The binder covers a mostly helical surface of its target, an ArsR/SmtB family metalloregulator from Dysosmobacter. This surface includes a helix near the C-terminus, the loops flanking it and part of the N-terminal helix. The binder is a nanobody, numbered sequentially along its chain rather than by an antibody scheme.

Target: MENRADYEAWADLLKALAHPLRLQIMHSLLRDGCHNVSCIERRTGVSQSSISQHLQKLRAAGLVVSERSGNEVYYRPAARPAVEWLMAVLMDEEVERHDP

Starting nanobody: QVQLQESGGGLVQAGGSLRLSCTTSGLTSRIYVVSWFRQAPGEEREFVGAIWVYSGGTDYADSVKGRFTISRDNAKNTFYLQMNSLKTEDTAVYYCAARVPDLRRPGGSETYWGQGTQVTVSS

Predicted starting complex, target first:
């Protein structure tokens, strides 16, 4: 559990999140209830092609999973303890913030 | 600080159904796993099932798989354990538990427990 392999796995997840657009995408999935590319585009203002590229990076890192339903692809956070833990940290209302 | 309160326990005949509720309060945005456990007199506490808050994934002990279902309400403050096809062996005090991140290390967690609700299944 607490060995070098554990820290490497955590680092891989954190590296995948270390991008402004990927953080925005995760927030849309978690807070806005947006689960497909078109919904995320409306919430973020980022192009669908860019959202699709970043979703693939999140999926490759194991942060999200996708499911096809009809002609739509839907995304969710992966059902993994490390990912659930990270999402709880990102959504923590106690995190210090500085308003403009 | 997370507080949990179970409700919905009672007496039911074998083959019947009950729905337990676990109401959460306090710093609930930090919860990432809600689990149900049970303890019969003279026995150790036994895992029943869990729901992962962000993915919606569930996991169940083999002894209850197919009979019990965990779900969450729209307000996300209440978690349910739907128990169908109850057996006398399901008689126990049922507890809900919530895990939150413990930031002293990656993946660290702290668990908060409810006080429990009694389920009695008669033959």
């Amino acid at each position: 559990m607490e060995n070098r392999a554990d820290y490497e796995a955590w680092a891989d997840l954190l590296k995948a999140l270390a991008h402004p657009l990927r953080l925005q995408i995760m927030h849309s999935l978690l807070r806005d209830g947006c689960h497909n590319v078109s919904c995320i585009e409306r919430r973020t203002g980022v192009s669908q092609s860019s959202i699709s590229q970043h979703l693939q990076k999140l999926r490759a890192a194991g942060l999200v999973v996708s499911e096809r339903s009809g002609n739509e692809v839907y995304y969710r956070p992966a059902a993994r303890p490390a990912v659930e833990w990270l999402m709880a940290v990102l959504m923590d209302e106690e995190v210090e913030r500085h308003d403009p | 600080q997370v507080q949990l309160q179970e409700s919905g326990g009672g007496l039911v005949q074998a083959g019947g159904s009950l729905r337990l509720s676990c109401t959460t309060s306090g710093l609930t945005s930090r919860i990432y796993v809600v689990s149900w456990f049970r303890q019969a007199p003279g026995e150790e506490r036994e895992f029943v099932g869990a729901i992962w808050v962000y993915s919606g994934g569930t996991d169940y002990a083999d002894s209850v798989k197919g009979r019990f279902t965990i779900s969450r309400d729209n307000a996300k403050n209440t978690f349910y354990l739907q128990m169908n096809s109850l057996k006398t062996e399901d008689t126990a005090v049922y507890y809900c538990a919530a895990r939150v991140p413990d930031l002293r290390r990656p993946g660290g967690s702290e668990t908060y427990w409810g006080q429990g609700t009694q389920v009695t299944v008669s033959s």

All structures here are computed, and every change in binding is a model's judgement of the interface rather than a measurement. Each mutant is built on, and compared with, the working design, meaning the best so far. Mutations are always in the binder.

## Mutant 1: S55T

S55, in CDR2, rests against the target's A79 and hydrogen-bonds to its E84, partly through the backbone. With threonine, the modelled interface deteriorates, and serine stays. The model cannot place this mutant reliably. Threonine keeps the hydroxyl, so its extra methyl may crowd a snug polar site.

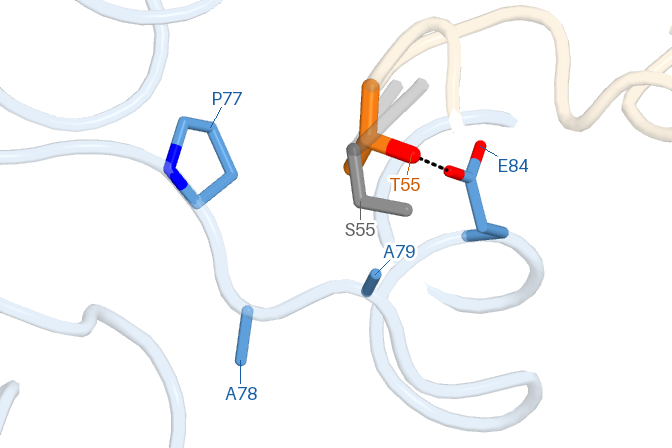
S55T near target P77, A79 and E84, with the old side chain gray, the new one orange and target residues blue. The close-ups each come from a single predicted structure, whose polar contacts are dashed; the discussion ignores those that don't recur across predictions.

## Mutant 2: R30Y, R105H

R30, in CDR1, forms a salt bridge with the target's D92, while R105, in CDR3, only grazes target W85. The pair is predicted to bind far more weakly and is dropped. No dependable pose emerges. Tyrosine cannot replace arginine's charge, a plausible cost, but the mutations are not separated.

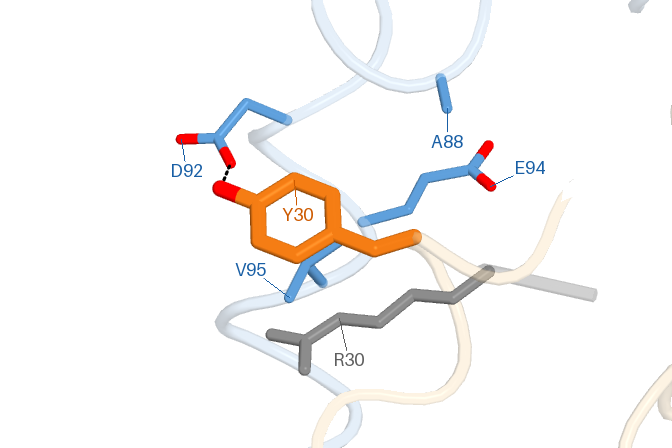
R30Y near target A88, D92 and E94.

## Mutant 3: Y32H, R105K, G107D

Y32, in CDR1, lies against target E84, W85 and A88. R105 brushes target W85, and G107 brushes W10 and W85. By the model, this mutant is much less likely to bind, so none of it is kept. With its placement uncertain, we can only suspect the smaller ring at 32 or the acid beside the target's tryptophans.

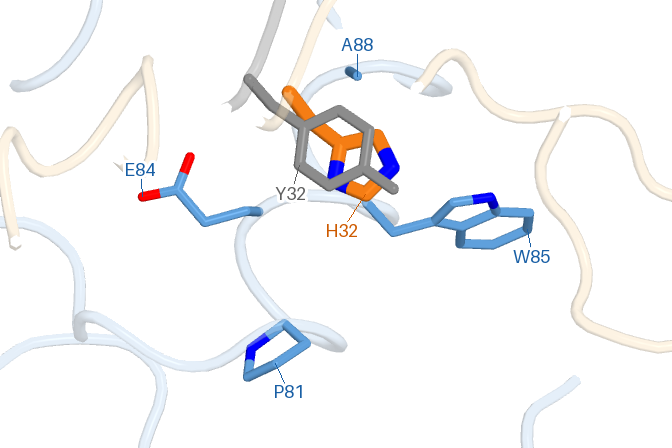
Y32H among target P81, E84, W85 and A88.

## Mutant 4: L103W, G107V

In CDR3, L103 sits on target W85 and V89, and G107 hardly meets the target. The modelled interface deteriorates sharply, leaving the working design unchanged. There is no trustworthy pose to inspect. Tryptophan may be too bulky at 103, or branched valine may strain the loop.

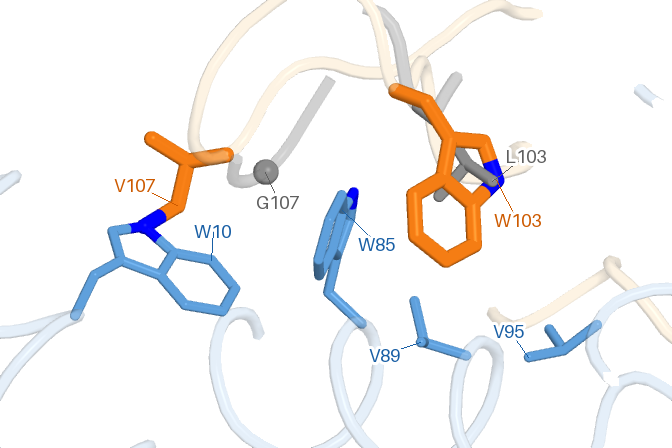
L103W and G107V near target W10, W85 and V89.

## Mutant 5: W52R, R105K

W52, in CDR2, leans on target P81 and E84, and R105 is marginal to the interface. Predicted binding is far weaker, and both mutations are discarded. The model finds no convincing arrangement. Arginine to lysine is a mild change, so suspicion falls on the long, charged side chain at 52, near the target's R80.

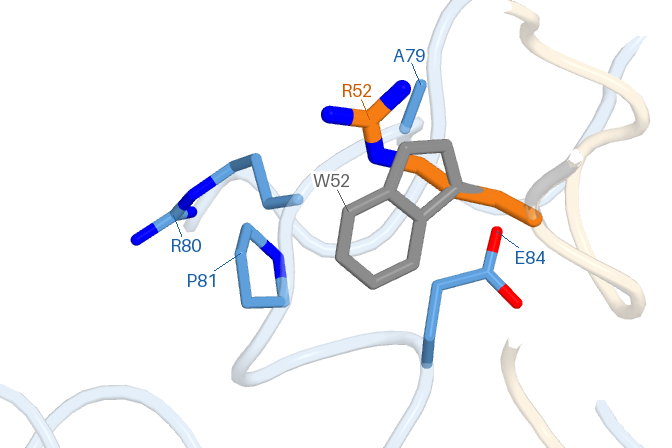
W52R, laid onto the earlier design's pose, near target R80, P81 and E84.

## Mutant 6: P106F

P106, in CDR3, touches Y7 and W10 on the target's N-terminal helix. The modelled interface improves, and P106F enters the working design. Phenylalanine keeps those partners and also reaches target L14 and W85. Its ring probably covers more of this hydrophobic patch than proline can.

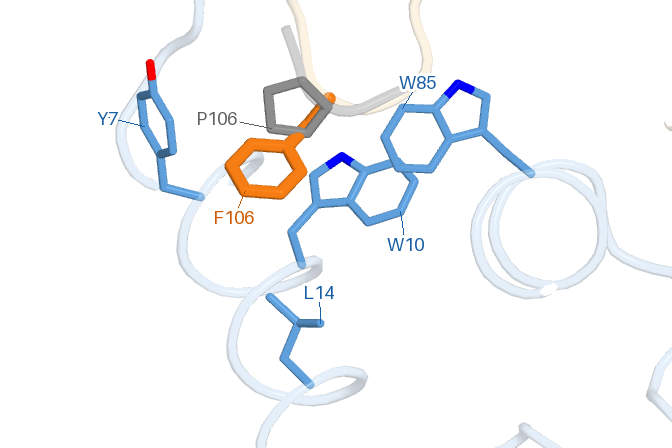
P106F among target Y7, W10, L14 and W85.

## Mutant 7: R30H, Y32T

R30 pairs with target D92, and Y32 lies along the helix bearing target E84 and W85. The model rates binding much less likely, so neither mutation survives. It offers no reliable pose. Histidine is short and mostly neutral, and threonine lacks a ring, so the loss of either CDR1 contact could matter.

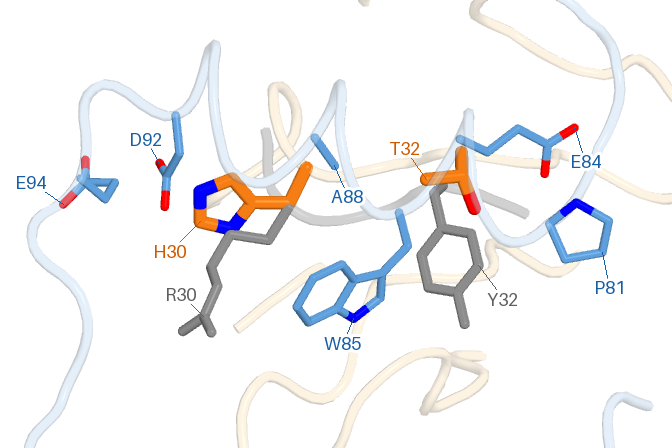
R30H and Y32T near target E84, W85, A88 and D92.

## Mutant 8: P101L, R105N, G108S

In CDR3, P101 contacts target W85, A88 and V89, R105 now forms a salt bridge with target E2, and G108 makes a backbone hydrogen bond to target W85. This mutant is predicted to bind more weakly and is set aside. L101 adds contact with target D92, S108 keeps the hydrogen bond, and N105 loses the salt bridge. That loss may contribute, as may placing a greasy side chain against an acid.

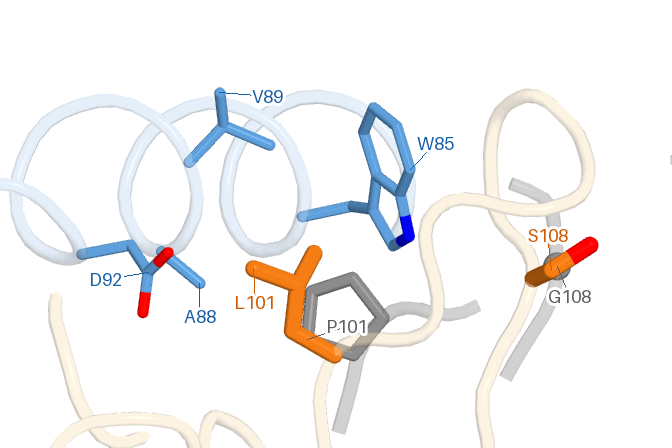
P101L and G108S near target W85, A88, V89 and D92.

## Mutant 9: Y54F, P101V, F106L

Y54, in CDR2, nestles among target L30, P77, E84, M87 and A88, with a backbone hydrogen bond to E84. P101 touches target W85, A88 and V89, and F106 spans Y7, W10, L14 and W85. Together the mutations give tighter predicted binding, and all are carried forward.

F54 trades target P77 for M91 and keeps its hydrogen bond. V101 and the unchanged Y32 let go of target A88, and L106 releases L14. Binder W52 gains contact with target A79. Removing a hydroxyl may suit the largely nonpolar pocket around 54, but no mutation can be credited alone.

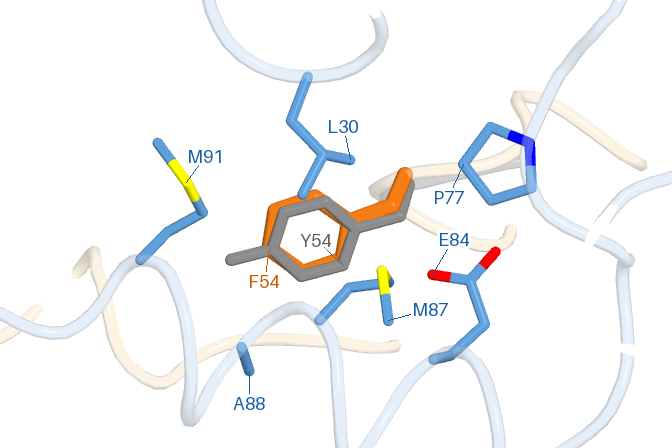
Y54F among target L30, P77, E84, M87, A88 and M91.

## Mutant 10: G107F

G107 makes only glancing contact with target W10 and W85. The modelled interface deteriorates with phenylalanine, and the mutant is passed over. F107 reaches target Y7, W10, L14 and W85, but neighbouring L106 loses W10 and W85. The two side chains seem to compete for one patch.

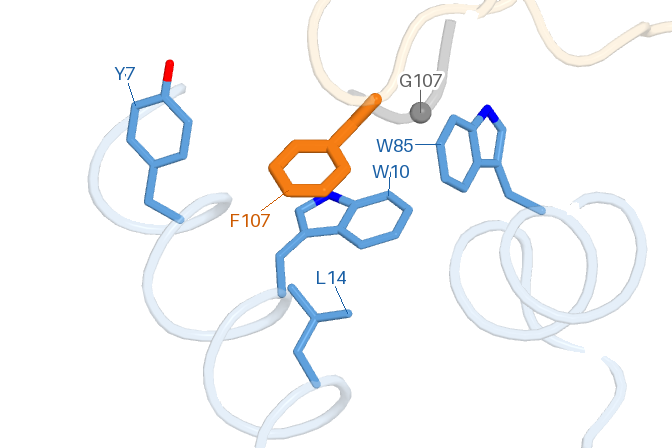
G107F among target Y7, W10, L14 and W85.

## Mutant 11: R30H, L103F, G107P

R30 holds the salt bridge to target D92, L103 rests on target W85, and G107 skims the surface. Binding becomes far less likely, by the model, and the working design stands. The pose is unresolved. The lost charge, a bulkier 103 and a stiffened loop are all possible causes.

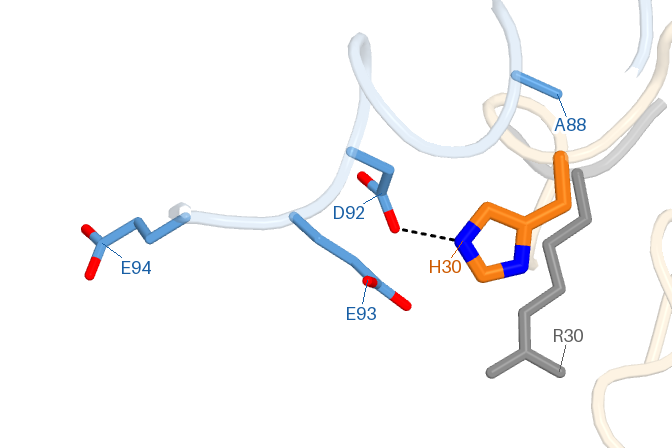
R30H near target A88, D92 and E94.

## Mutant 12: W52G, G107F

W52 covers target A79, P81 and E84, while G107 still only brushes W10 and W85. The pair is predicted to bind more tightly and becomes the working design. G52 scarcely touches target E84, which binder V33 now contacts. F107 lies on target W10, L14 and W85, again displacing L106 from the tryptophans.

Mutant 10 differs only at 52, so W52G makes the difference when F107 is present, although it is never tried alone. Perhaps removing the large ring lets the nanobody settle into a position that suits F107.

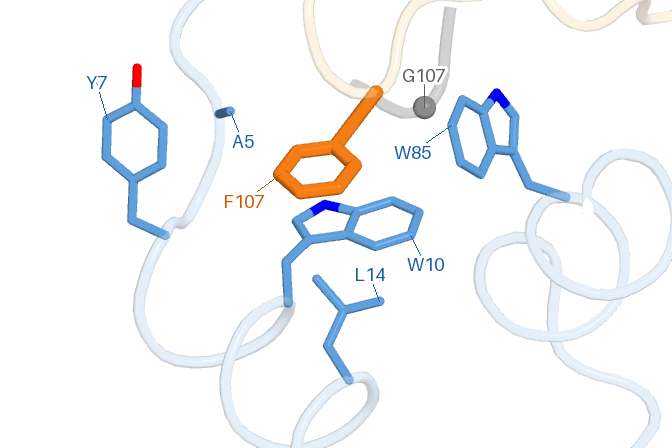
G107F near target Y7, W10, L14 and W85.

## Mutant 13: F54E, S55D, L106M

F54 fills the pocket lined by target L30, M87, A88 and M91. S55 touches target P77 and A79 and hydrogen-bonds to E84, and L106 contacts target Y7. The modelled interface deteriorates greatly, and nothing is retained. No firm pose remains, but the new acids would probably repel target E84, and one would face a hydrophobic pocket.

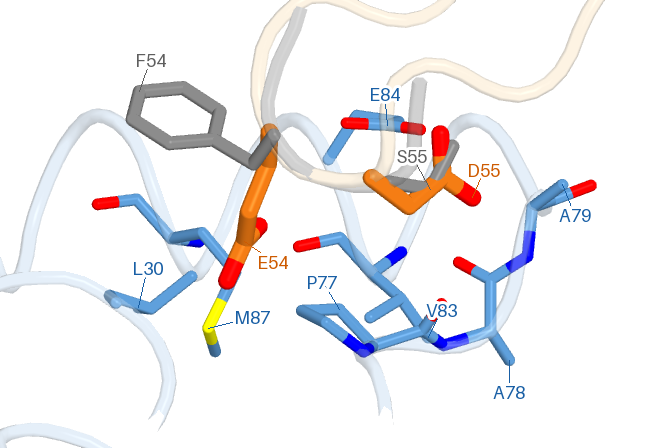
F54E and S55D, laid onto the earlier design's pose, near target L30, A79, E84 and M87.

## Mutant 14: R105K

R105 has no persistent target contact in the current working design. Predicted binding is essentially unchanged, and arginine stays. Lysine finds no steady partner either, consistent with an exposed position. This hints that R105K is not the main problem in mutants 3 and 5, though their backgrounds differ.

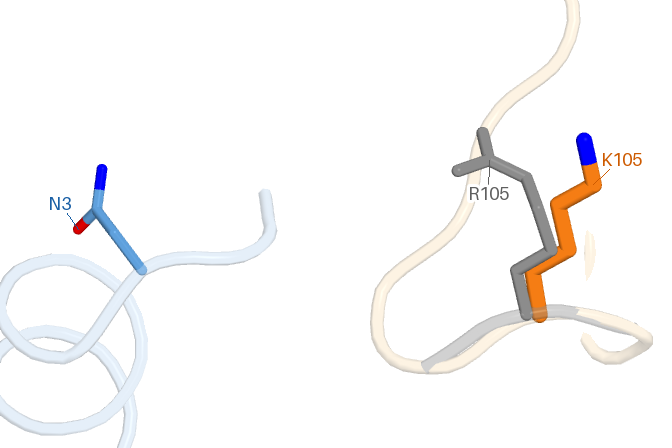
R105K near target N3.

## Mutant 15: F54K, V101M

F54 occupies its nonpolar pocket, and V101 sits on target W85 and V89. Much weaker binding is predicted, so both mutations are rejected. The model cannot settle on a pose. As in mutant 13, burying a charge at 54 is a likely cost, though methionine may also be too long at 101.

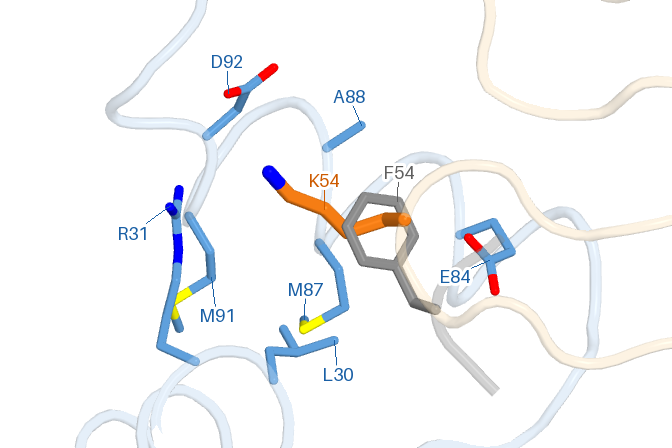
F54K near target L30, E84, M87 and M91.

## Mutant 16: L27R

L27, in CDR1, now just grazes target E94. The modelled interface holds about level, and leucine is kept. R27 forms a salt bridge with E94, but at this exposed edge, water may compete well enough to cancel the benefit.

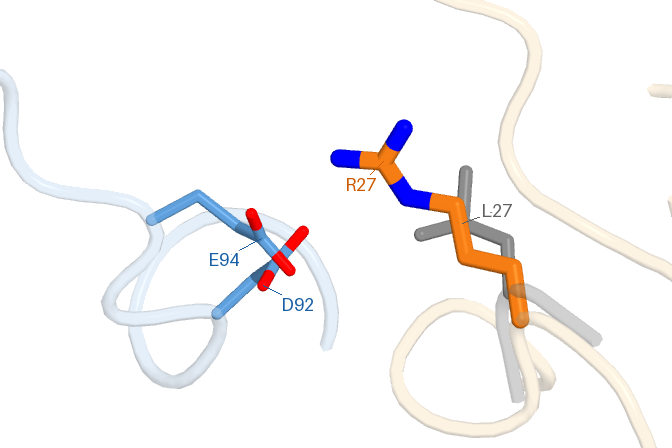
L27R near target D92 and E94.

## What this target wants

The best design is mutant 12, carrying W52G, Y54F, P101V, P106L and G107F. Its interface is confidently modelled, and it is predicted to bind far more tightly than the starting nanobody.

Final nanobody: QVQLQESGGGLVQAGGSLRLSCTTSGLTSRIYVVSWFRQAPGEEREFVGAIGVFSGGTDYADSVKGRFTISRDNAKNTFYLQMNSLKTEDTAVYYCAARVVDLRRLFGSETYWGQGTQVTVSS

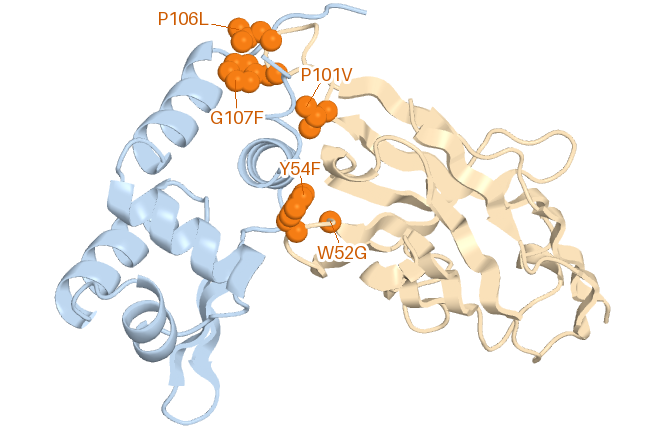
The final complex, with the target pale blue, the binder pale orange and side chains that differ from the start as orange spheres.

The predictions favor a binder that grips the helix around target E84 and W85. Binder V53, F54 and S55 make backbone hydrogen bonds to E84, and small serine is preferred to threonine at 55. Position 54 suits a nonpolar ring against target L30, M87, A88 and M91. In CDR3, V101 covers target W85 and V89, L106 meets Y7, F107 covers W10, L14 and W85, and G108 hydrogen-bonds to W85. Phenylalanine at 107 is favored with glycine at 52, but not with tryptophan there.

In CDR1, the model favors keeping R30 against target D92 and Y32 on the helix. Charges at 52, 54 or 55 and aromatic rings at 103 look best avoided, although these cautions, like the CDR1 advice, rest on combined mutations. Arginine at 27 and lysine at 105 bring no predicted gain.